# Charge and shape at a nanobody interface with a DUF433 protein

A surface that mixes acidic, basic and nonpolar side chains poses an awkward problem for a binder, which must displace water from the nonpolar groups without leaving nearby charges buried and unpaired. The site examined here, on a bacterial DUF433 domain-containing protein, presented such a mixture across its helices and loops. The binder was a nanobody that approached through its CDR1 and CDR3 loops. All structures and effects on binding were predicted by computation, and none was measured at the bench.

Target sequence: MNRITLEPGKRGGKPCIRGLRITVYDILSQLSQGATQQEILEDFPELEAEDILAVLSFAADRERKVYSVAV

Starting nanobody sequence: QVQLQESGGGLVQAGGSLRLSCTTSGFTSRDLNNSWFRQAPGEEREFVGEISSDGSTTRYADSVKGRFTISRDNAKNTFYLQMNSLKTEDTAVYYCARNRLDDPPSDPDDYRPWGQGTQVTVSS

The two are predicted to dock like this:
Amino acid sequence: MNRITLEPGKRGGKPCIRGLRITVYDILSQLSQGATQQEILEDFPELEAEDILAVLSFAADRERKVYSVAV
Amino acid sequence: QVQLQESGGGLVQAGGSLRLSCTTSGFTSRDLNNSWFRQAPGEEREFVGEISSDGSTTRYADSVKGRFTISRDNAKNTFYLQMNSLKTEDTAVYYCARNRLDDPPSDPDDYRPWGQGTQVTVSS
């Protein structure tokens, strides 16, 4: 199930979670600061555990695509 | 859970000054940007200004630039709004809120949690 959405004009076209105004990068920023999954879900009650996994999967897949293009 | 509480509101004459405080209860290892909003009767909440988590950057609504200053004291878990050269148009309930998002938005839906609000009344 694809939980990452792209809507022109929303958050500058950045990838968002299930049409919410919360972007992939908002959640990655929280994780990089050491936030746990539970802390993120407390601050973002709109989200589910699967959304955080989707953010990580999106980031991992994007990194593979960037690496492939550079060759 | 993190909660916010505003204080320092009151009645002040036009041209005067007032300092609002927003105290955070609860502790978190994650610092977020904090902002002030205001709401006059019959109007939507209006962005006033925001300060970054480390205090290094600030931004303000055009209507308050040069008159209002936001600061923070992370050791006291407190954020401040210094309001100078107050006008009757500044009369409103003032709210503090935490910005949950990476960008500097101005949409109230992007903020959580919110304080209860403190009334500022500027008399002529």

Residues are numbered sequentially along each chain, without an antibody numbering scheme. Each mutant was built on and compared with the template, meaning the best design up to that point, and only mutations that improved on it were carried forward.

## CDR1 and the target's acidic helix

The mutant R30->L + D31->N was predicted to be harmless. Binder R30 had formed salt bridges with target E39 and D43, hydrogen-bonded to Q30 and rested against A35, whereas leucine only grazed Q33 and A35. Binder N31 gained a backbone hydrogen bond to target Q33. Either this compensated or the arginine's contacts were worth little, and the starting design remained the template.

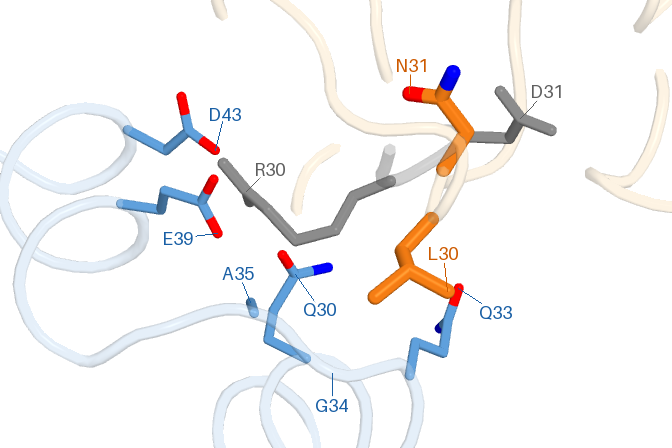
R30->L + D31->N, with old side chains in gray, new ones in orange and target Q30, Q33, A35, E39 and D43 in blue. Each close-up shows one of several predicted models, with close polar atoms joined by dashes; a bond that most other predictions lack is treated as absent in the text.

## CDR3 and the target's charged residues

D102->E + D107->L was predicted to be helpful and became the template. Binder D102 had lain close to the like charge of target D26. The longer glutamate kept the backbone hydrogen bond to D26 while packing against target Y25 and S29 and hydrogen-bonding to the latter. Binder L107 settled against target R21, where the aspartate had made no lasting contact. Reduced repulsion and added packing were both plausible causes, but their shares could not be separated.

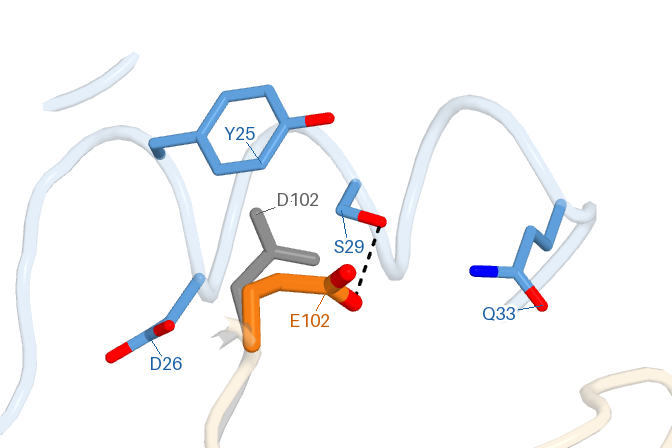
D102->E beside target Y25, D26, S29 and Q33.

The charge reversal D110->R was predicted to be severely harmful. Binder D110 had formed a salt bridge with target R21, and the mutant could not be placed reliably on the target. Setting one arginine opposite another probably turned attraction into repulsion.

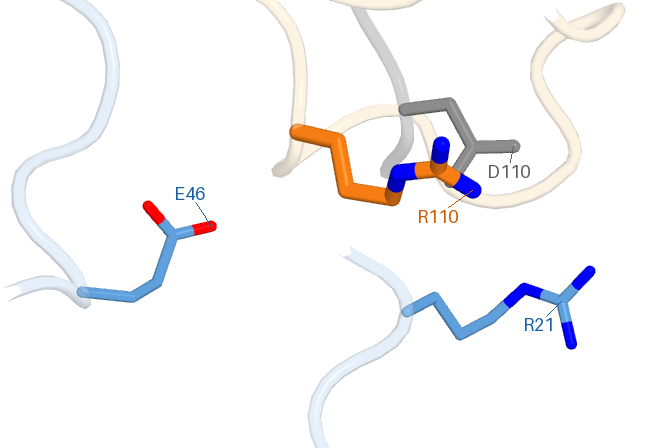
D110->R with target R21 and E46.

For T28->D + D110->E, the predicted effect was harmful. No dependable model of the complex emerged. Glutamate preserved the charge that had paired with target R21, but may have been too long for that pairing. Alternatively, binder D28 may have been repelled by target E39, which the threonine had brushed.

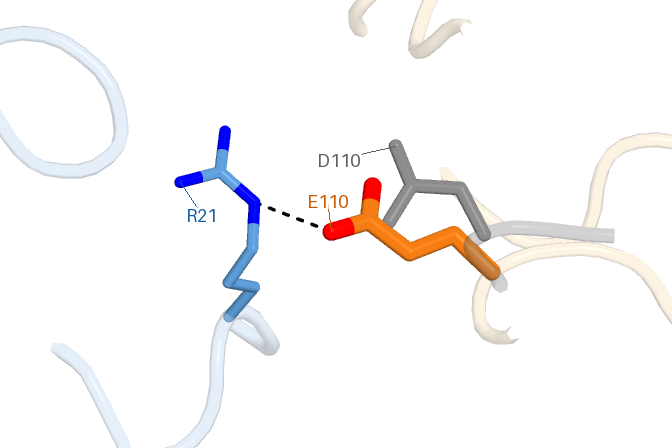
D110->E next to target R21.

D103->R was also predicted to be harmful. The binder's aspartate had formed a salt bridge with target K14, and arginine put a positive charge near that lysine instead. This basic loop of the target therefore appeared to favor an acidic partner.

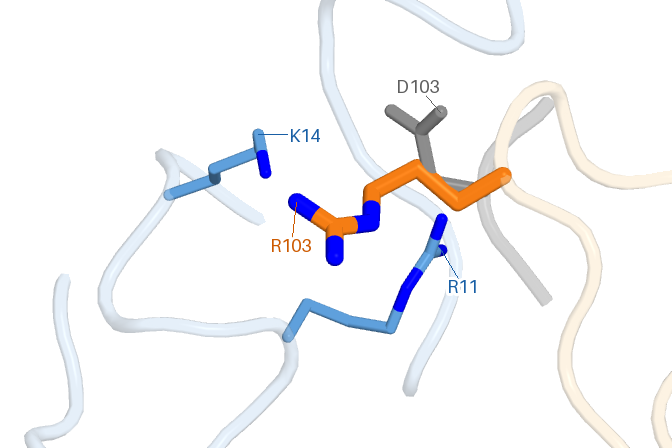
D103->R with target R11 and K14.

## The CDR1 rim and neighboring CDR3 contacts

S29->D in the binder was predicted to be harmless, though it brought no advantage. The serine had only skimmed target Q33, and aspartate found no steady partner, as might be expected at a peripheral position. Added packing between binder E102 and target D26 made no evident difference.

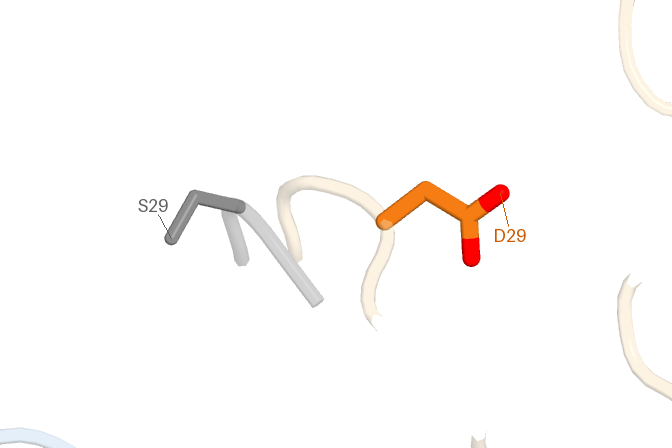
Binder S29->D, with the old binder laid onto the new pose and no target residue near enough to be drawn.

The binder mutations T28->N + S29->Q were likewise predicted to be neutral. Position 28 lost its faint contact with target E39, and glutamine at 29 touched target Q33 as lightly as serine had. The salt bridge from binder R30 to target E39 also disappeared, again suggesting that it was dispensable.

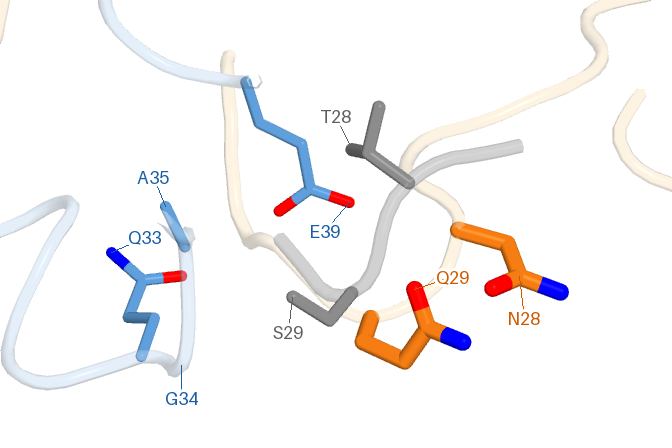
Binder T28->N + S29->Q near target Q33, G34, A35 and E39.

L32->Y + D110->L was predicted to be very harmful. It yielded no trustworthy bound arrangement, so new contacts could not be assigned. Binder L32 had scarcely reached target Q30, whereas D110 had supplied a salt bridge to target R21 that leucine cannot make. Losing that pairing would fit the other results at 110, although this mutant alone could not exclude an effect of the tyrosine.

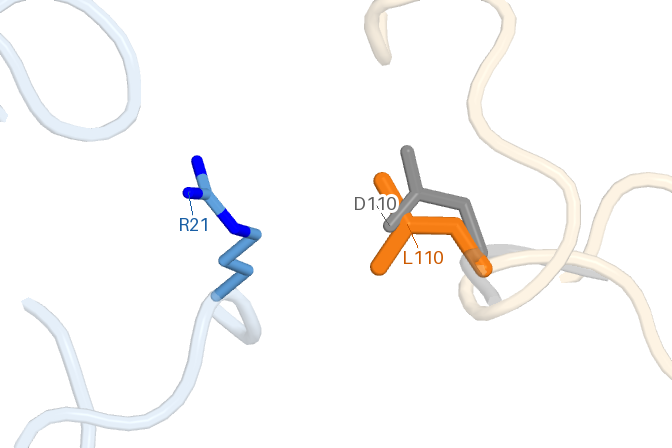
D110->L beside target R21.

Introducing aromatic rings with L101->F + P105->Y was predicted to be harmless. Binder F101 kept the leucine's packing against target R11, I22 and D26 and also reached F44, while Y105, like the proline, hardly met target R21. Binder E102, however, lost its backbone hydrogen bond to target D26 and its packing against target S29. The gains and losses may have cancelled.

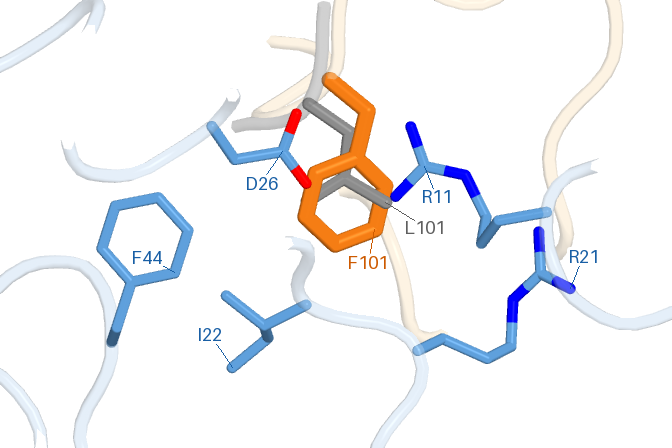
L101->F among target R11, R21, I22, D26 and F44.

The prediction for the binder mutant S29->Y + D31->N was again neutral. Tyrosine lay against target G34 and A35 and hydrogen-bonded to E39, while position 31 kept its backbone hydrogen bond to target Q33. Since binder R30 lost its salt bridge to E39, the target glutamate may simply have exchanged partners.

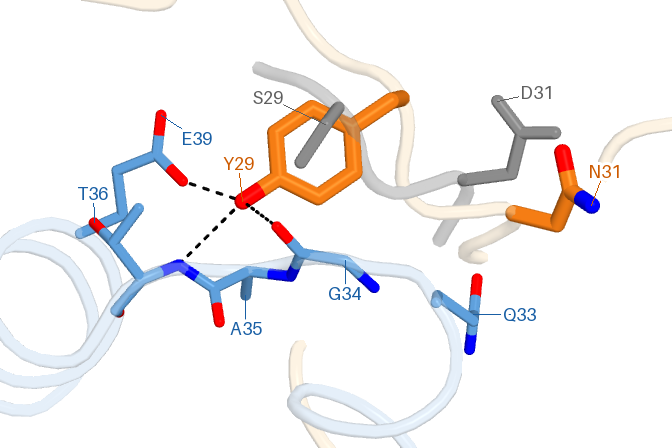
Binder S29->Y + D31->N with target Q33, G34, A35, T36 and E39.

## The helical face from target Y25 to Q30

L32->Y + E102->L was predicted to be helpful, and both mutations entered the template. Binder Y32 packed against target Q30 and hydrogen-bonded to Q30 and D43, where leucine had made only glancing contact. Binder L102 gave up the glutamate's hydrogen bond to target S29, but packed across Y25, D26 and S29 and retained the backbone bond to D26. A nonpolar side chain could plausibly cover this helix without bringing a charge near its aspartate. The result also pointed to D110->L as the likelier source of harm in the earlier Y32 mutant.

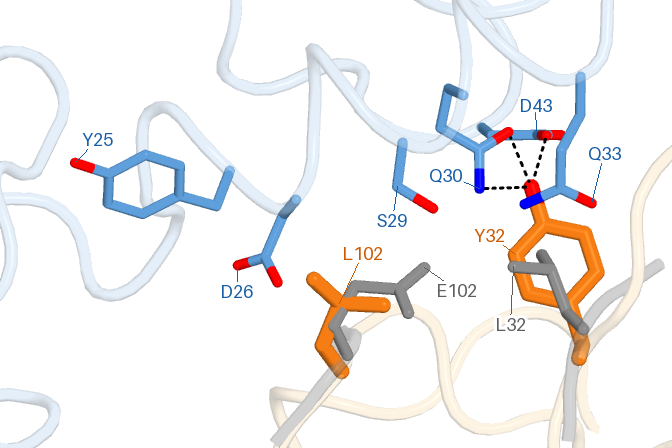
L32->Y + E102->L against target Y25, D26, S29, Q30, Q33 and D43.

On this template, L102->Q was predicted to be strongly harmful. Glutamine kept the backbone bond to target D26 and the packing against target Y25 and S29, but no longer packed against D26. CDR1 also rearranged, gaining hydrogen bonds to target E39 and Q33 while binder R30 lost its salt bridges and D31 its backbone bond. Burying a polar amide in place of leucine may have been costly, though the local contacts hardly explained so large an effect.

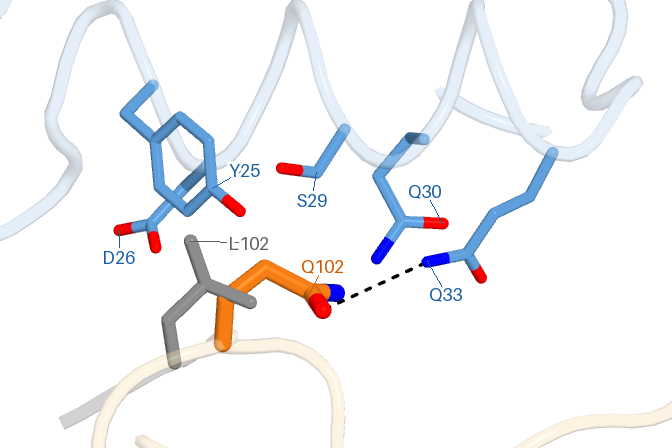
L102->Q with target Y25, D26, S29, Q30 and Q33.

Y32->H was predicted to be harmless. Histidine only brushed target Q30 and lacked the tyrosine's hydrogen bonds to Q30 and D43. Those bonds thus seemed to contribute little, which indirectly suggested that binder L102 had supplied much of the earlier gain. The template kept Y32.

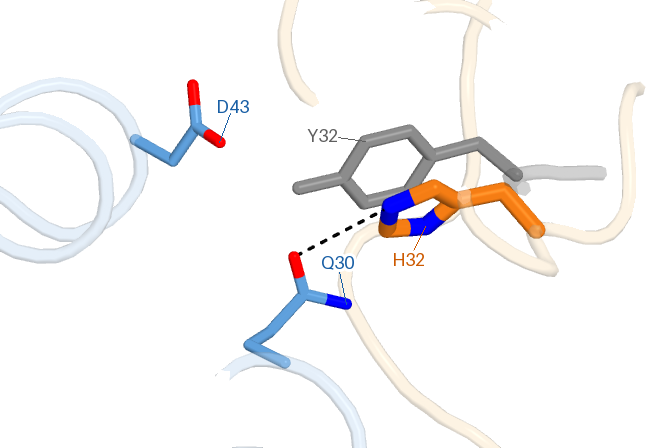
Y32->H near target Q30 and D43.

With T28->A + L102->I, the predicted effect was harmful. Neither residue at binder position 28 engaged the target steadily, and isoleucine reproduced the leucine's contacts with target Y25, D26 and S29. The contacts therefore offered no explanation. One possibility was that isoleucine, which branches closer to the backbone, fitted the loop less comfortably.

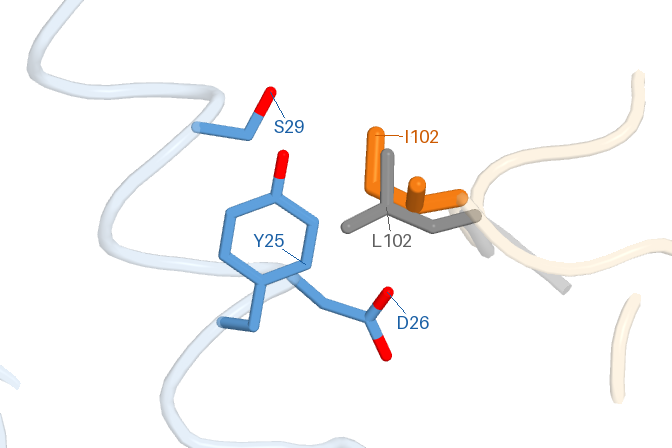
L102->I beside target Y25, D26 and S29.

Shortening the side chain with L102->V was predicted to be highly harmful. Valine made backbone hydrogen bonds to target R11 and D26 but packed only against Y25. Other contacts shifted too, and binder R30 lost its hold on target A35, E39 and D43. Together with the glutamine and isoleucine mutants, this suggested that the helix favored leucine's reach and shape as well as its nonpolar character.

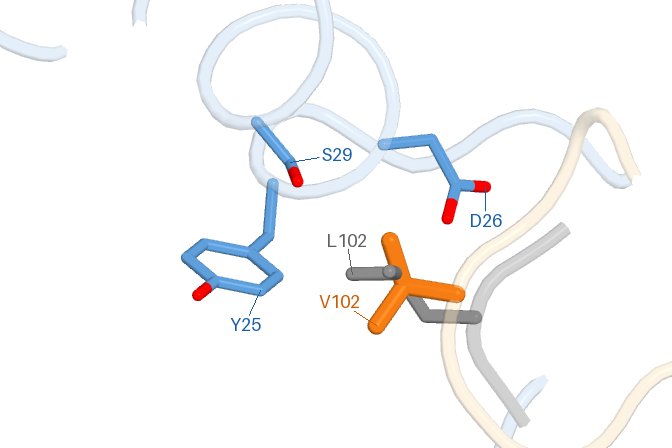
L102->V facing target Y25, D26 and S29.

## CDR3 and the target loops around F44 and R21

R100->W was predicted to be severely harmful. The binder's arginine had combined a salt bridge to target E46, a hydrogen bond to the D43 backbone and packing against F44. Tryptophan packed against target I22, D26 and F44 but made neither polar interaction. Binder R112 took up a salt bridge with E46, yet this and the broader packing apparently could not replace the original arrangement.

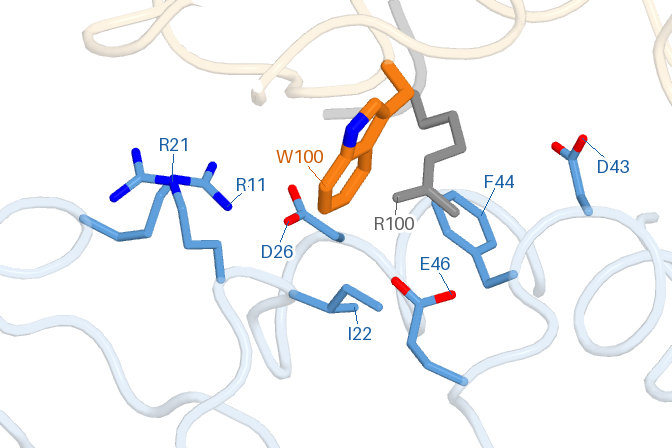
R100->W among target R11, R21, I22, D26, D43, F44 and E46.

P105->S was predicted to be helpful and was carried into the template. Proline had made no stable target contact, and serine only grazed target R21, while binder R112 gained packing against target D43. These small changes did not readily explain the gain. Removing proline's backbone constraint may have let CDR3 settle more favorably.

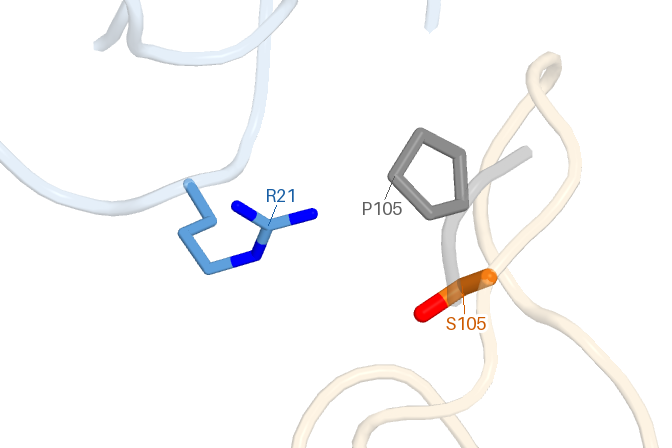
P105->S near target R21.

The chemically conservative pair R100->K + L101->I was predicted to be very harmful. Lysine preserved the contacts with target F44 and E46 but lost the hydrogen bond to the D43 backbone. Isoleucine kept target R11 and lost I22 and D26. Either mutation could have been responsible, but preserving charge and hydrophobicity seemed insufficient without the matching geometry.

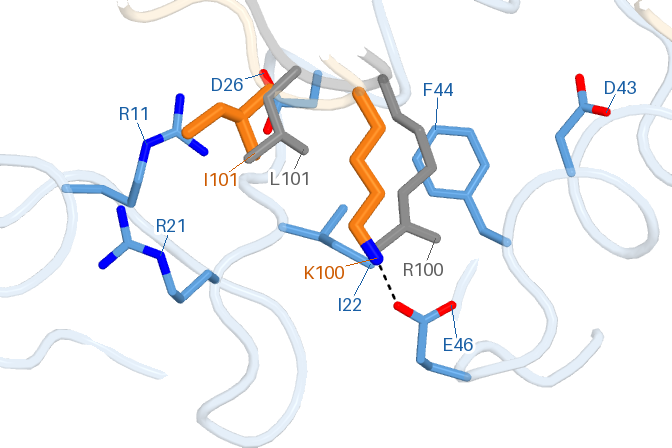
R100->K + L101->I with target R11, R21, I22, D26, D43, F44 and E46.

For R100->Q + D103->V, the predicted effect was also strongly harmful. The complex could not be modelled with confidence. These mutations removed the charges through which binder R100 had paired with target E46, and binder D103 with target R11 and K14. Either loss or both may have mattered, consistent with the single mutants at these positions.

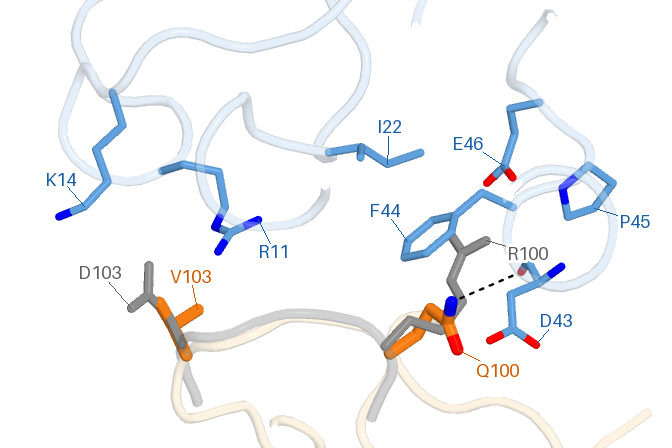
R100->Q + D103->V with target R11, K14, I22, D43, F44, P45 and E46.

## The interface as a whole

The best design differed from the start by L32->Y + D102->L + P105->S + D107->L. It was predicted to be far better than the starting nanobody, and its interface was modelled with confidence.

Final nanobody sequence: QVQLQESGGGLVQAGGSLRLSCTTSGFTSRDYNNSWFRQAPGEEREFVGEISSDGSTTRYADSVKGRFTISRDNAKNTFYLQMNSLKTEDTAVYYCARNRLLDPSSLPDDYRPWGQGTQVTVSS

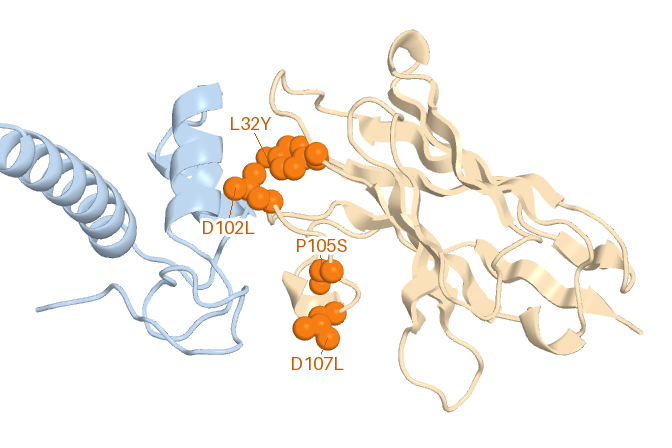
The final complex, with the target in pale blue, the binder in pale orange and side chains that differ from the start as orange spheres.

The predictions favored an interface carried mainly by CDR3. Its charged anchors were arginine at 100, facing target D43, F44 and E46, aspartate at 103, facing R11 and K14, and aspartate at 110, facing R21. Leucine was preferred at 102 to cover target Y25, D26 and S29. Binder position 101 suited a nonpolar side chain able to reach target I22 and D26, either leucine or, in one paired mutant, phenylalanine. Serine was favored over proline at 105, while leucine at 107 was supported only as part of a pair. CDR1 was more permissive, gaining or losing polar contacts in several mutants with little predicted consequence.

The predictions argued against reversing or removing the CDR3 anchor charges, placing polar or beta-branched residues at 102, and trading the polar interactions of R100 for aromatic bulk. Even conservative replacements at binder positions 100, 101 and 110 appeared in mutants predicted to be harmful, suggesting that this target selected for side-chain length and shape as well as charge.